Side-chain swaps in a nanobody designed against a Eubacteriales transporter

The starting design is a 114-residue nanobody (VHH) that sits against its target with all three CDR loops and part of its framework. The target is a transporter from Eubacteriales, and the sequence used may be only one domain of it. Every structure described here, and every gain, loss or lack of change in binding, is a computational estimate and not a measurement.

Target sequence: MFNLFNQSRANRRPPSGPPPNFVPTKGQGKKMNLNAAPLGGNNPATMAVDPGAIFPCVNRFVYIWPTNGPGFWAFVTFVGRRSIAGWRFGRRGFRYFGMDLRNIEEFFCN

Starting design: QVQLQESGGGLVQAGGSLRLSCAASGSISSDDLMGWYRQAPGKQREFVAISSSGSISYAGSVKGRFTISRDNAKNTVYLQMNSLEPEDTAVYYCNVNNDFDQYWGQGTQVTVSA

Computed backbone of the complex, before any changes:
Amino acid sequence: MFNLFNQSRANRRPPSGPPPNFVPTKGQGKKMNLNAAPLGGNNPATMAVDPGAIFPCVNRFVYIWPTNGPGFWAFVTFVGRRSIAGWRFGRRGFRYFGMDLRNIEEFFCN
Amino acid sequence: QVQLQESGGGLVQAGGSLRLSCAASGSISSDDLMGWYRQAPGKQREFVAISSSGSISYAGSVKGRFTISRDNAKNTVYLQMNSLEPEDTAVYYCNVNNDFDQYWGQGTQVTVSA
Repeated sequence: MFNLFNQSRANRRPPSGPPPNFVPTKGQGKKMNLNAAPLGGNNPATMAVDPGAIFPCVNRFVYIWPTNGPGFWAFVTFVGRRSIAGWRFGRRGFRYFGMDLRNIEEFFCN
Repeated sequence: QVQLQESGGGLVQAGGSLRLSCAASGSISSDDLMGWYRQAPGKQREFVAISSSGSISYAGSVKGRFTISRDNAKNTVYLQMNSLEPEDTAVYYCNVNNDFDQYWGQGTQVTVSA
């Protein structure tokens, strides 16, 4: 039983239908780490990710190319400062997942 | 732990303008994602605009007409809505996402008459 006063209201139900039948080609999406380092300083921008880049994909299917491992379809339900969450599609159907934005190399929002 | 209060909604004729405000209090950081969603009667809540530490994004239907801005000193986000259309009629909700949690305001009604 959920405690509604202390819980995030993020979507906890998998999507009702399957992801798209195709796999996009790497390069058709957007890079997660788009910022260049500013001159003169400790270079915090070189380590920054932009959650705003993927935020428009919330409640949509997104193909994700992680920095390590194969690409996969996911249905993204939450975007935070440093992570996303949602439902990853695999051989056994959808499984709930979370992922640090720094582990996303590229994404394609359908 | 975060409380959001929207204001600025109301009734306006098509072609008019409104400015929504959302003041945030509690455990909030300038790095949190702050933005706006809306929900028309009988429809699902939909994304309108988001301000992050690195960028601003808009829904396609409002791009060019709506402008999101942020005053970090006041922990307040604004939505300037110009060239309003009847299809913009909805309850507008302020939203804040931190690392793990999503917070919503109570909403403010915007009604655009023909």

Residues are numbered sequentially along each chain, not by an antibody scheme. On one side of the site, binder residues L33, Y37, F47 and I50 gather around the target's helical F55, while S52 and S55 in CDR2 hydrogen-bond to target D50. On the other, CDR3 runs along target residues F78 to R82, and the binder's D32 and D99 pair with the arginines there. Each variant carries one swap and is compared with the template, meaning the best design so far, which is replaced only when a variant improves on it.

With the swap N98I in CDR3, predicted binding suffers greatly. In the template, N98 makes a backbone-to-backbone hydrogen bond with target R81, whereas the variant cannot be placed on the target with confidence. Isoleucine has the same backbone groups, so that bond alone does not explain the loss; a wholly nonpolar side chain may be ill suited to this charged neighbourhood.

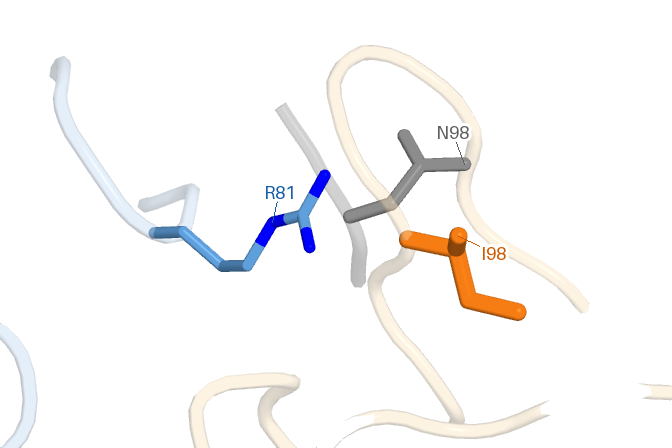
N98I beside target R81, laid onto the earlier design's pose, with the old side chain in gray, the new one in orange and the target in blue. Throughout, dashed lines are the polar contacts of just the one model drawn; the text follows the consensus of the predictions, so the two can differ.

Variant N98R has a far lower predicted affinity than the template. Again no reliable pose emerges to show whether the backbone bond to target R81 survives. Arginine is long and positively charged, and may be unwelcome so near the target's own R81 and R82.

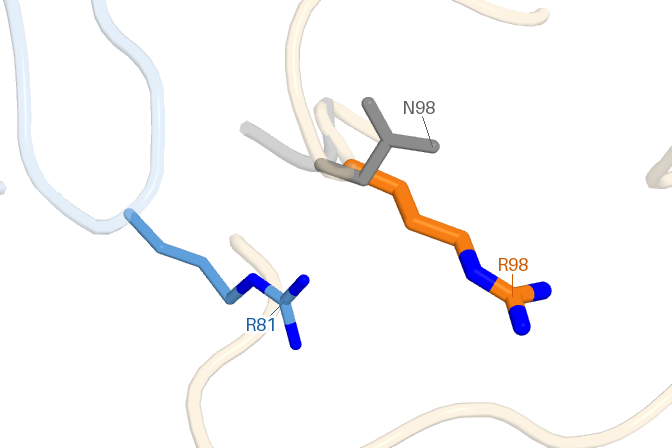
N98R, laid onto the earlier design's pose, with target R81.

With D32E in CDR1, the binder is expected to bind less tightly. D32 forms a salt bridge with target R81, and although glutamate keeps the charge, the variant's position is uncertain. The extra methylene may carry the carboxylate past the point where it pairs well, suggesting that reach matters along with charge.

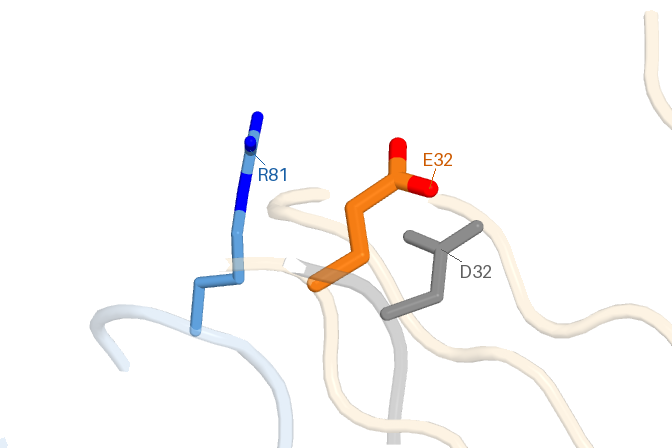
D32E shown with target R81.

The affinity of the D101F variant is estimated to be lower than the template's. D101, in CDR3, only grazes target S8 and F78. A phenylalanine might in principle stack against F78, but no dependable complex is obtained, and the faint original contacts give little clue why.

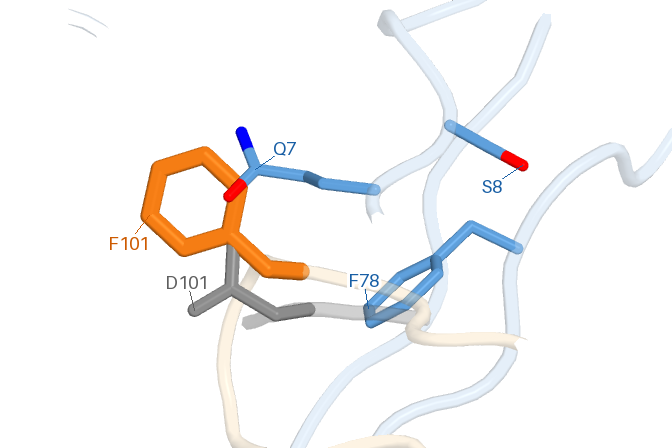
D101F shown with target Q7, S8 and F78.

Set against the template, the N98D variant is predicted to be a weaker binder. Aspartate is nearly the same shape as the asparagine whose backbone bonds to target R81, yet the pose becomes uncertain. A negative charge is apparently no advantage here despite the nearby arginines, perhaps because the binder already has D99 and D101 close by.

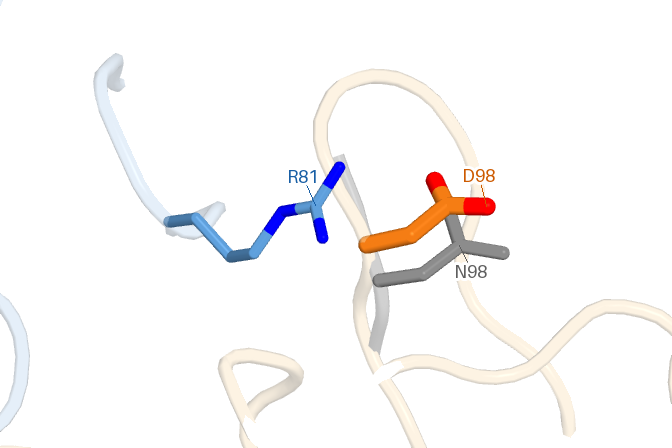
D101's neighbour-free view is not implied here: N98D is shown with target R81.

The swap D101P is computed to destabilize the complex. The light touch of D101 on target S8 and F78 gives way to a model with no trustworthy placement. Proline removes a backbone NH and restricts the chain, so it may disturb the shape of CDR3 as well as removing a charge.

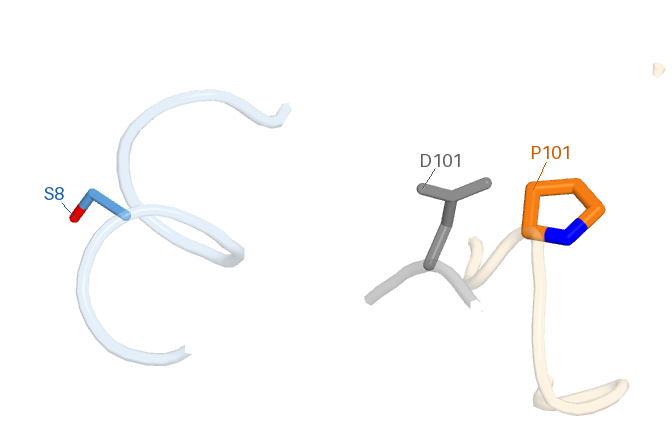
D101P shown with target S8.

For L33A in CDR1, modelled binding suffers severely. L33 lies against target P51, F55, G80 and R81, bridging the helix and the loop that make up much of the site. The alanine variant has no well-defined pose, and the likely reason is that a methyl group leaves this central space unfilled.

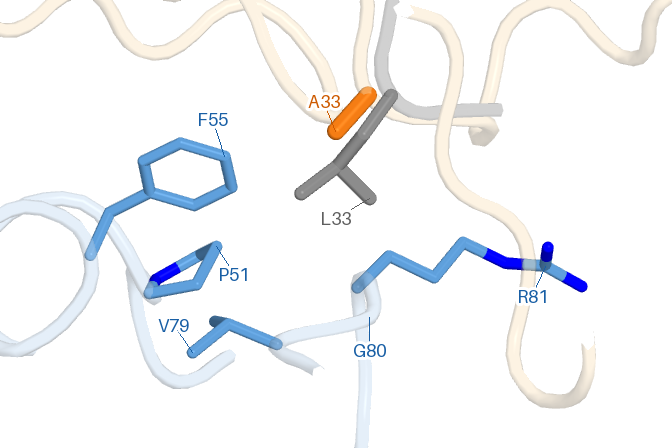
L33A shown with target P51, F55, V79, G80 and R81.

Variant D31T has a predicted affinity similar to the template's. D31, in CDR1, only brushes target R81, while threonine makes a hydrogen bond to it. The new bond may simply offset the loss of a weak electrostatic attraction. An added contact need not be a net gain, and the template keeps D31.

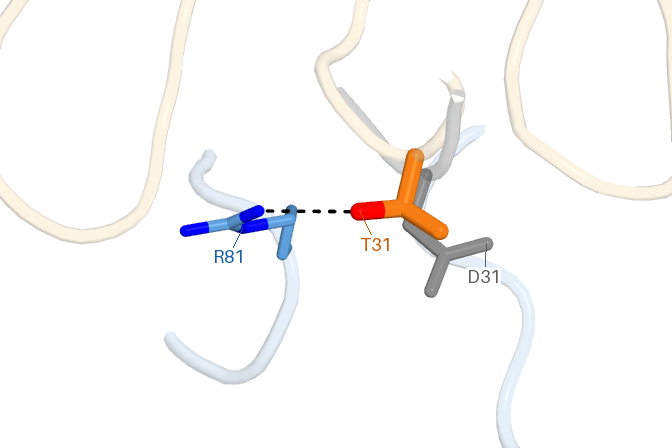
D31T shown with target R81.

With D32S, the binder is expected to bind much less tightly. Serine cannot form the salt bridge that D32 makes with target R81, and the variant is not confidently docked. Since glutamate costs less, the inference is that the negative charge matters most and that the length of aspartate places it best.

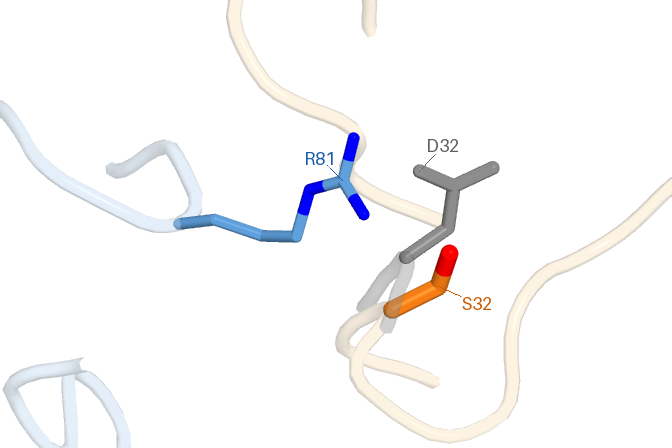
D32S shown with target R81.

The affinity of the S57I variant is estimated to be far higher than the template's. S57, in CDR2, hydrogen-bonds to the backbone of target G52 and rests against target P56; isoleucine gives up the bond and packs on G52. Glycine leaves the helix surface exposed, and a nonpolar side chain plausibly covers it better than a small hydroxyl does.

The interface also shifts elsewhere. Binder D31 settles against target R81, and the backbones of binder G54 and D99 gain hydrogen bonds to target D50 and S83, respectively. In the framework, Y37 loses contact with target F55, and F47 with target P56. The benefit may therefore come partly from the whole binder reseating. This variant becomes the template.

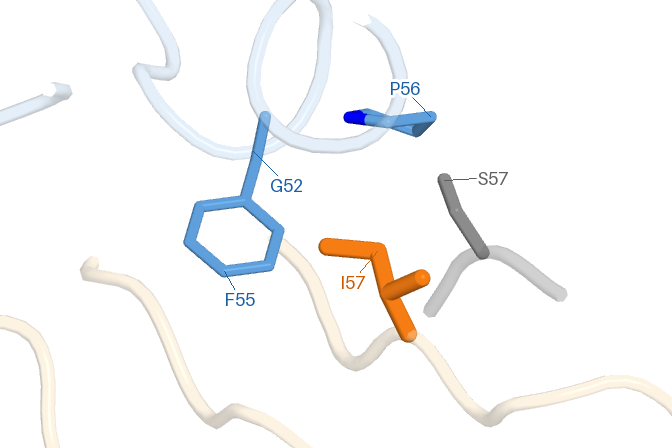
S57I shown with target G52, F55 and P56.

Set against this template, the L33F variant is predicted to be a much weaker binder. Leucine's packing on target P51, F55, G80 and R81 gives way to an unresolved pose. Phenylalanine is also hydrophobic, but larger and flat. Taken with the alanine result, this suggests a space that must be filled but has little room to spare.

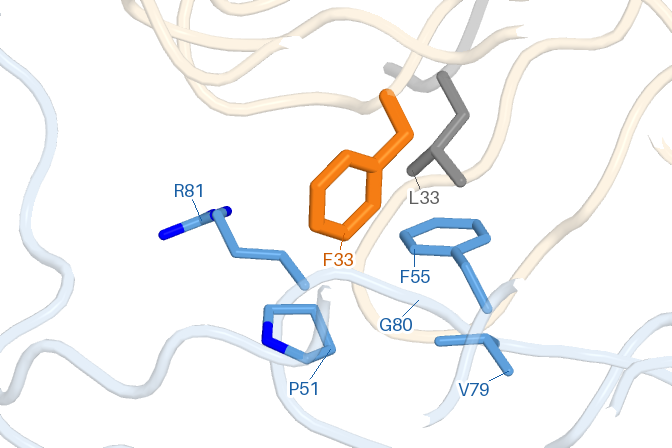
L33F shown with target P51, F55, V79, G80 and R81.

The swap I50S is computed to destabilize the complex greatly. I50, in CDR2, packs against the ring of target F55, and with serine there the model finds no convincing arrangement. A small polar side chain probably leaves the ring without the nonpolar cover that isoleucine supplies.

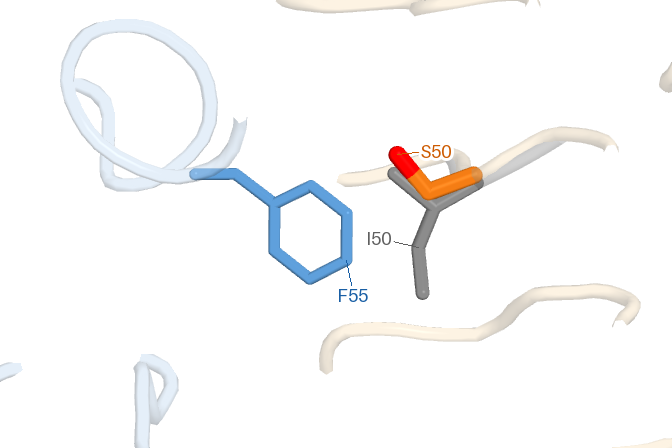
I50S, laid onto the earlier design's pose, with target F55.

In the case of D101Q, predicted binding suffers. Aspartate and glutamine each make only glancing contact with target F78, so the contacts do not account for the difference. The lost charge or a change in the preferred shape of CDR3 could contribute.

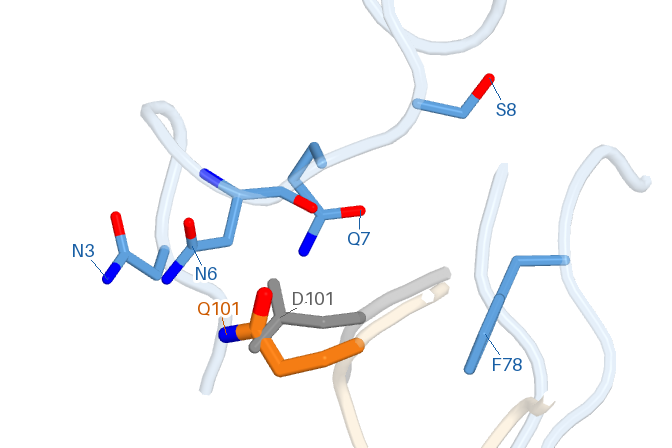
D101Q shown with target N3, N6, Q7, S8 and F78.

Variant I50T has a far lower predicted affinity than the template. Threonine keeps the branched shape of the isoleucine that meets target F55, but it is shorter and bears a hydroxyl, and its complex is poorly defined. Together with the serine result, this implies that the position needs hydrophobic bulk and that branching alone is not enough.

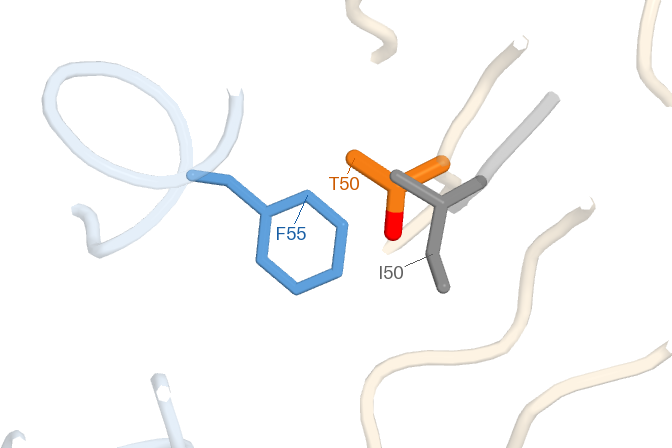
I50T shown with target F55.

With N98T, the binder is expected to bind more tightly. Threonine keeps the same backbone hydrogen bond to target R81, so no new contact explains the gain. Its branching may steady the loop, although isoleucine is also branched and fared badly, albeit in the earlier template. A reading that fits every swap here is that the position prefers a small, uncharged, polar side chain. T98 joins I57 in the template.

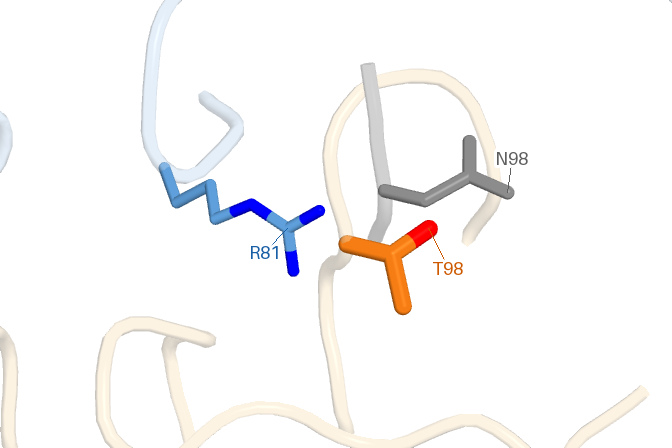
N98T shown with target R81.

The affinity of the N97Q variant is estimated to be far lower than the template's. N97, in CDR3, both lies against target F78 and hydrogen-bonds to the backbone of target V79. Glutamine offers the same amide one methylene further out, and no firm pose results. A backbone partner has little freedom to move, so the longer side chain probably cannot satisfy both contacts.

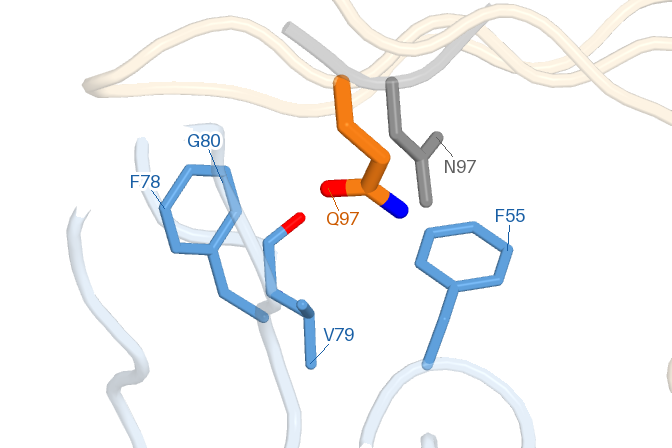
N97Q shown with target F55, F78, V79 and G80.

Set against the template, the F100R variant is predicted to be a stronger binder. Both side chains at this CDR3 position merely skim target F78 and S83, and the changes appear elsewhere. Binder D99 gains a further hydrogen bond to target S83 and gives up its salt bridge with target R81, while binder I57 loses a contact with target P56. Arginine may suit a largely exposed position better than phenylalanine and let the loop adjust, but the contacts do not settle the cause. R100 is carried forward alongside I57 and T98.

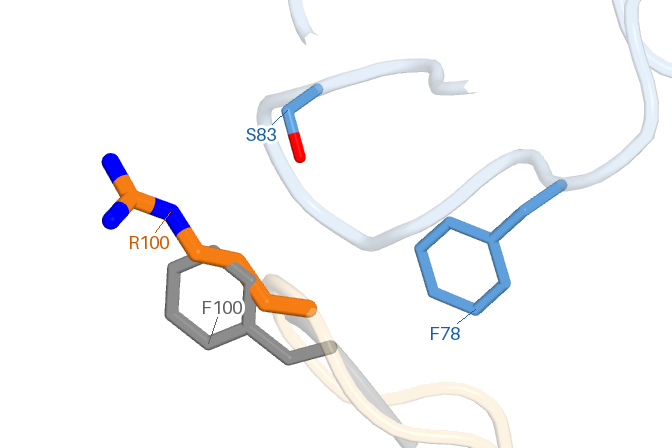
F100R shown with target F78 and S83.

The swap L33F, made in this updated template, is computed to destabilize the complex greatly. Leucine here packs on target P51, F55 and G80, and phenylalanine once more leaves the pose in doubt. The changes in CDR3 do not appear to have made room for a ring.

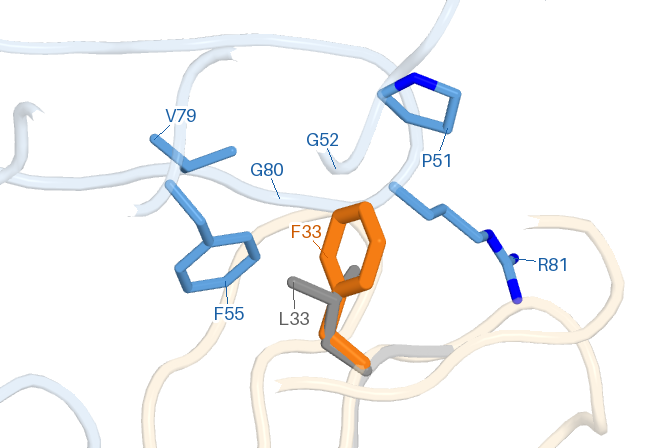
L33F shown with target P51, G52, F55, V79, G80 and R81.

For D101Q in the same template, predicted binding is essentially unaffected. Aspartate only grazes target F78, while glutamine also brushes target F2, N3 and N6 without engaging them firmly. This swap was unfavorable before T98 and R100 were present, so its effect seems to depend on the surrounding loop. The template keeps D101.

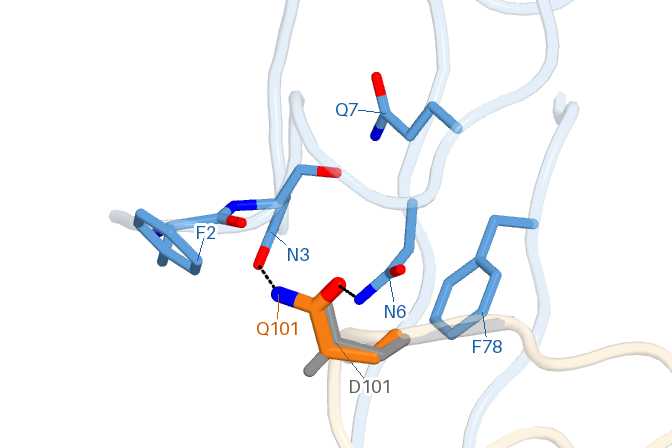
D101Q shown with target F2, N3, N6, Q7 and F78.

The best design overall carries S57I, N98T and F100R. It is predicted to bind far better than the starting design, and its interface is modelled with confidence.

Final design: QVQLQESGGGLVQAGGSLRLSCAASGSISSDDLMGWYRQAPGKQREFVAISSSGSIIYAGSVKGRFTISRDNAKNTVYLQMNSLEPEDTAVYYCNVNTDRDQYWGQGTQVTVSA

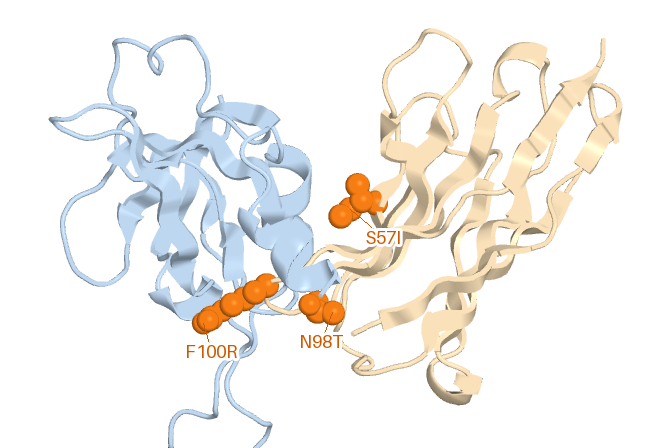
The whole final complex, with the target in pale blue, the binder in pale orange and the side chains that differ from the start as orange spheres.

For this target, the predictions favor closely fitted nonpolar side chains over the helix bearing P51, G52 and F55. On the binder, that means leucine at 33 and isoleucines at 50 and 57, supported by F47. Both shrinking and enlarging position 33 are strongly disfavored, as are small polar residues at 50. Beside this patch, the binder's S52, S55 and G54 backbone hydrogen-bond to target D50, although these positions are untested.

Along the target's F78 to S83 stretch, the predictions favor polar groups of the right length. Binder D32 pairs with target R81, and binder N97 meets target F78 and the V79 backbone; lengthening either is unfavorable, and so, more severely, is replacing D32 with serine. The binder's untested D99 engages target R82 and S83. Position 98 bonds through its backbone and does best with threonine, while isoleucine and charged residues are best avoided there. At the binder's periphery, arginine is preferred to phenylalanine at 100, position 31 accepts aspartate or threonine, and nothing tried at 101 improves on aspartate, with phenylalanine and proline both disfavored.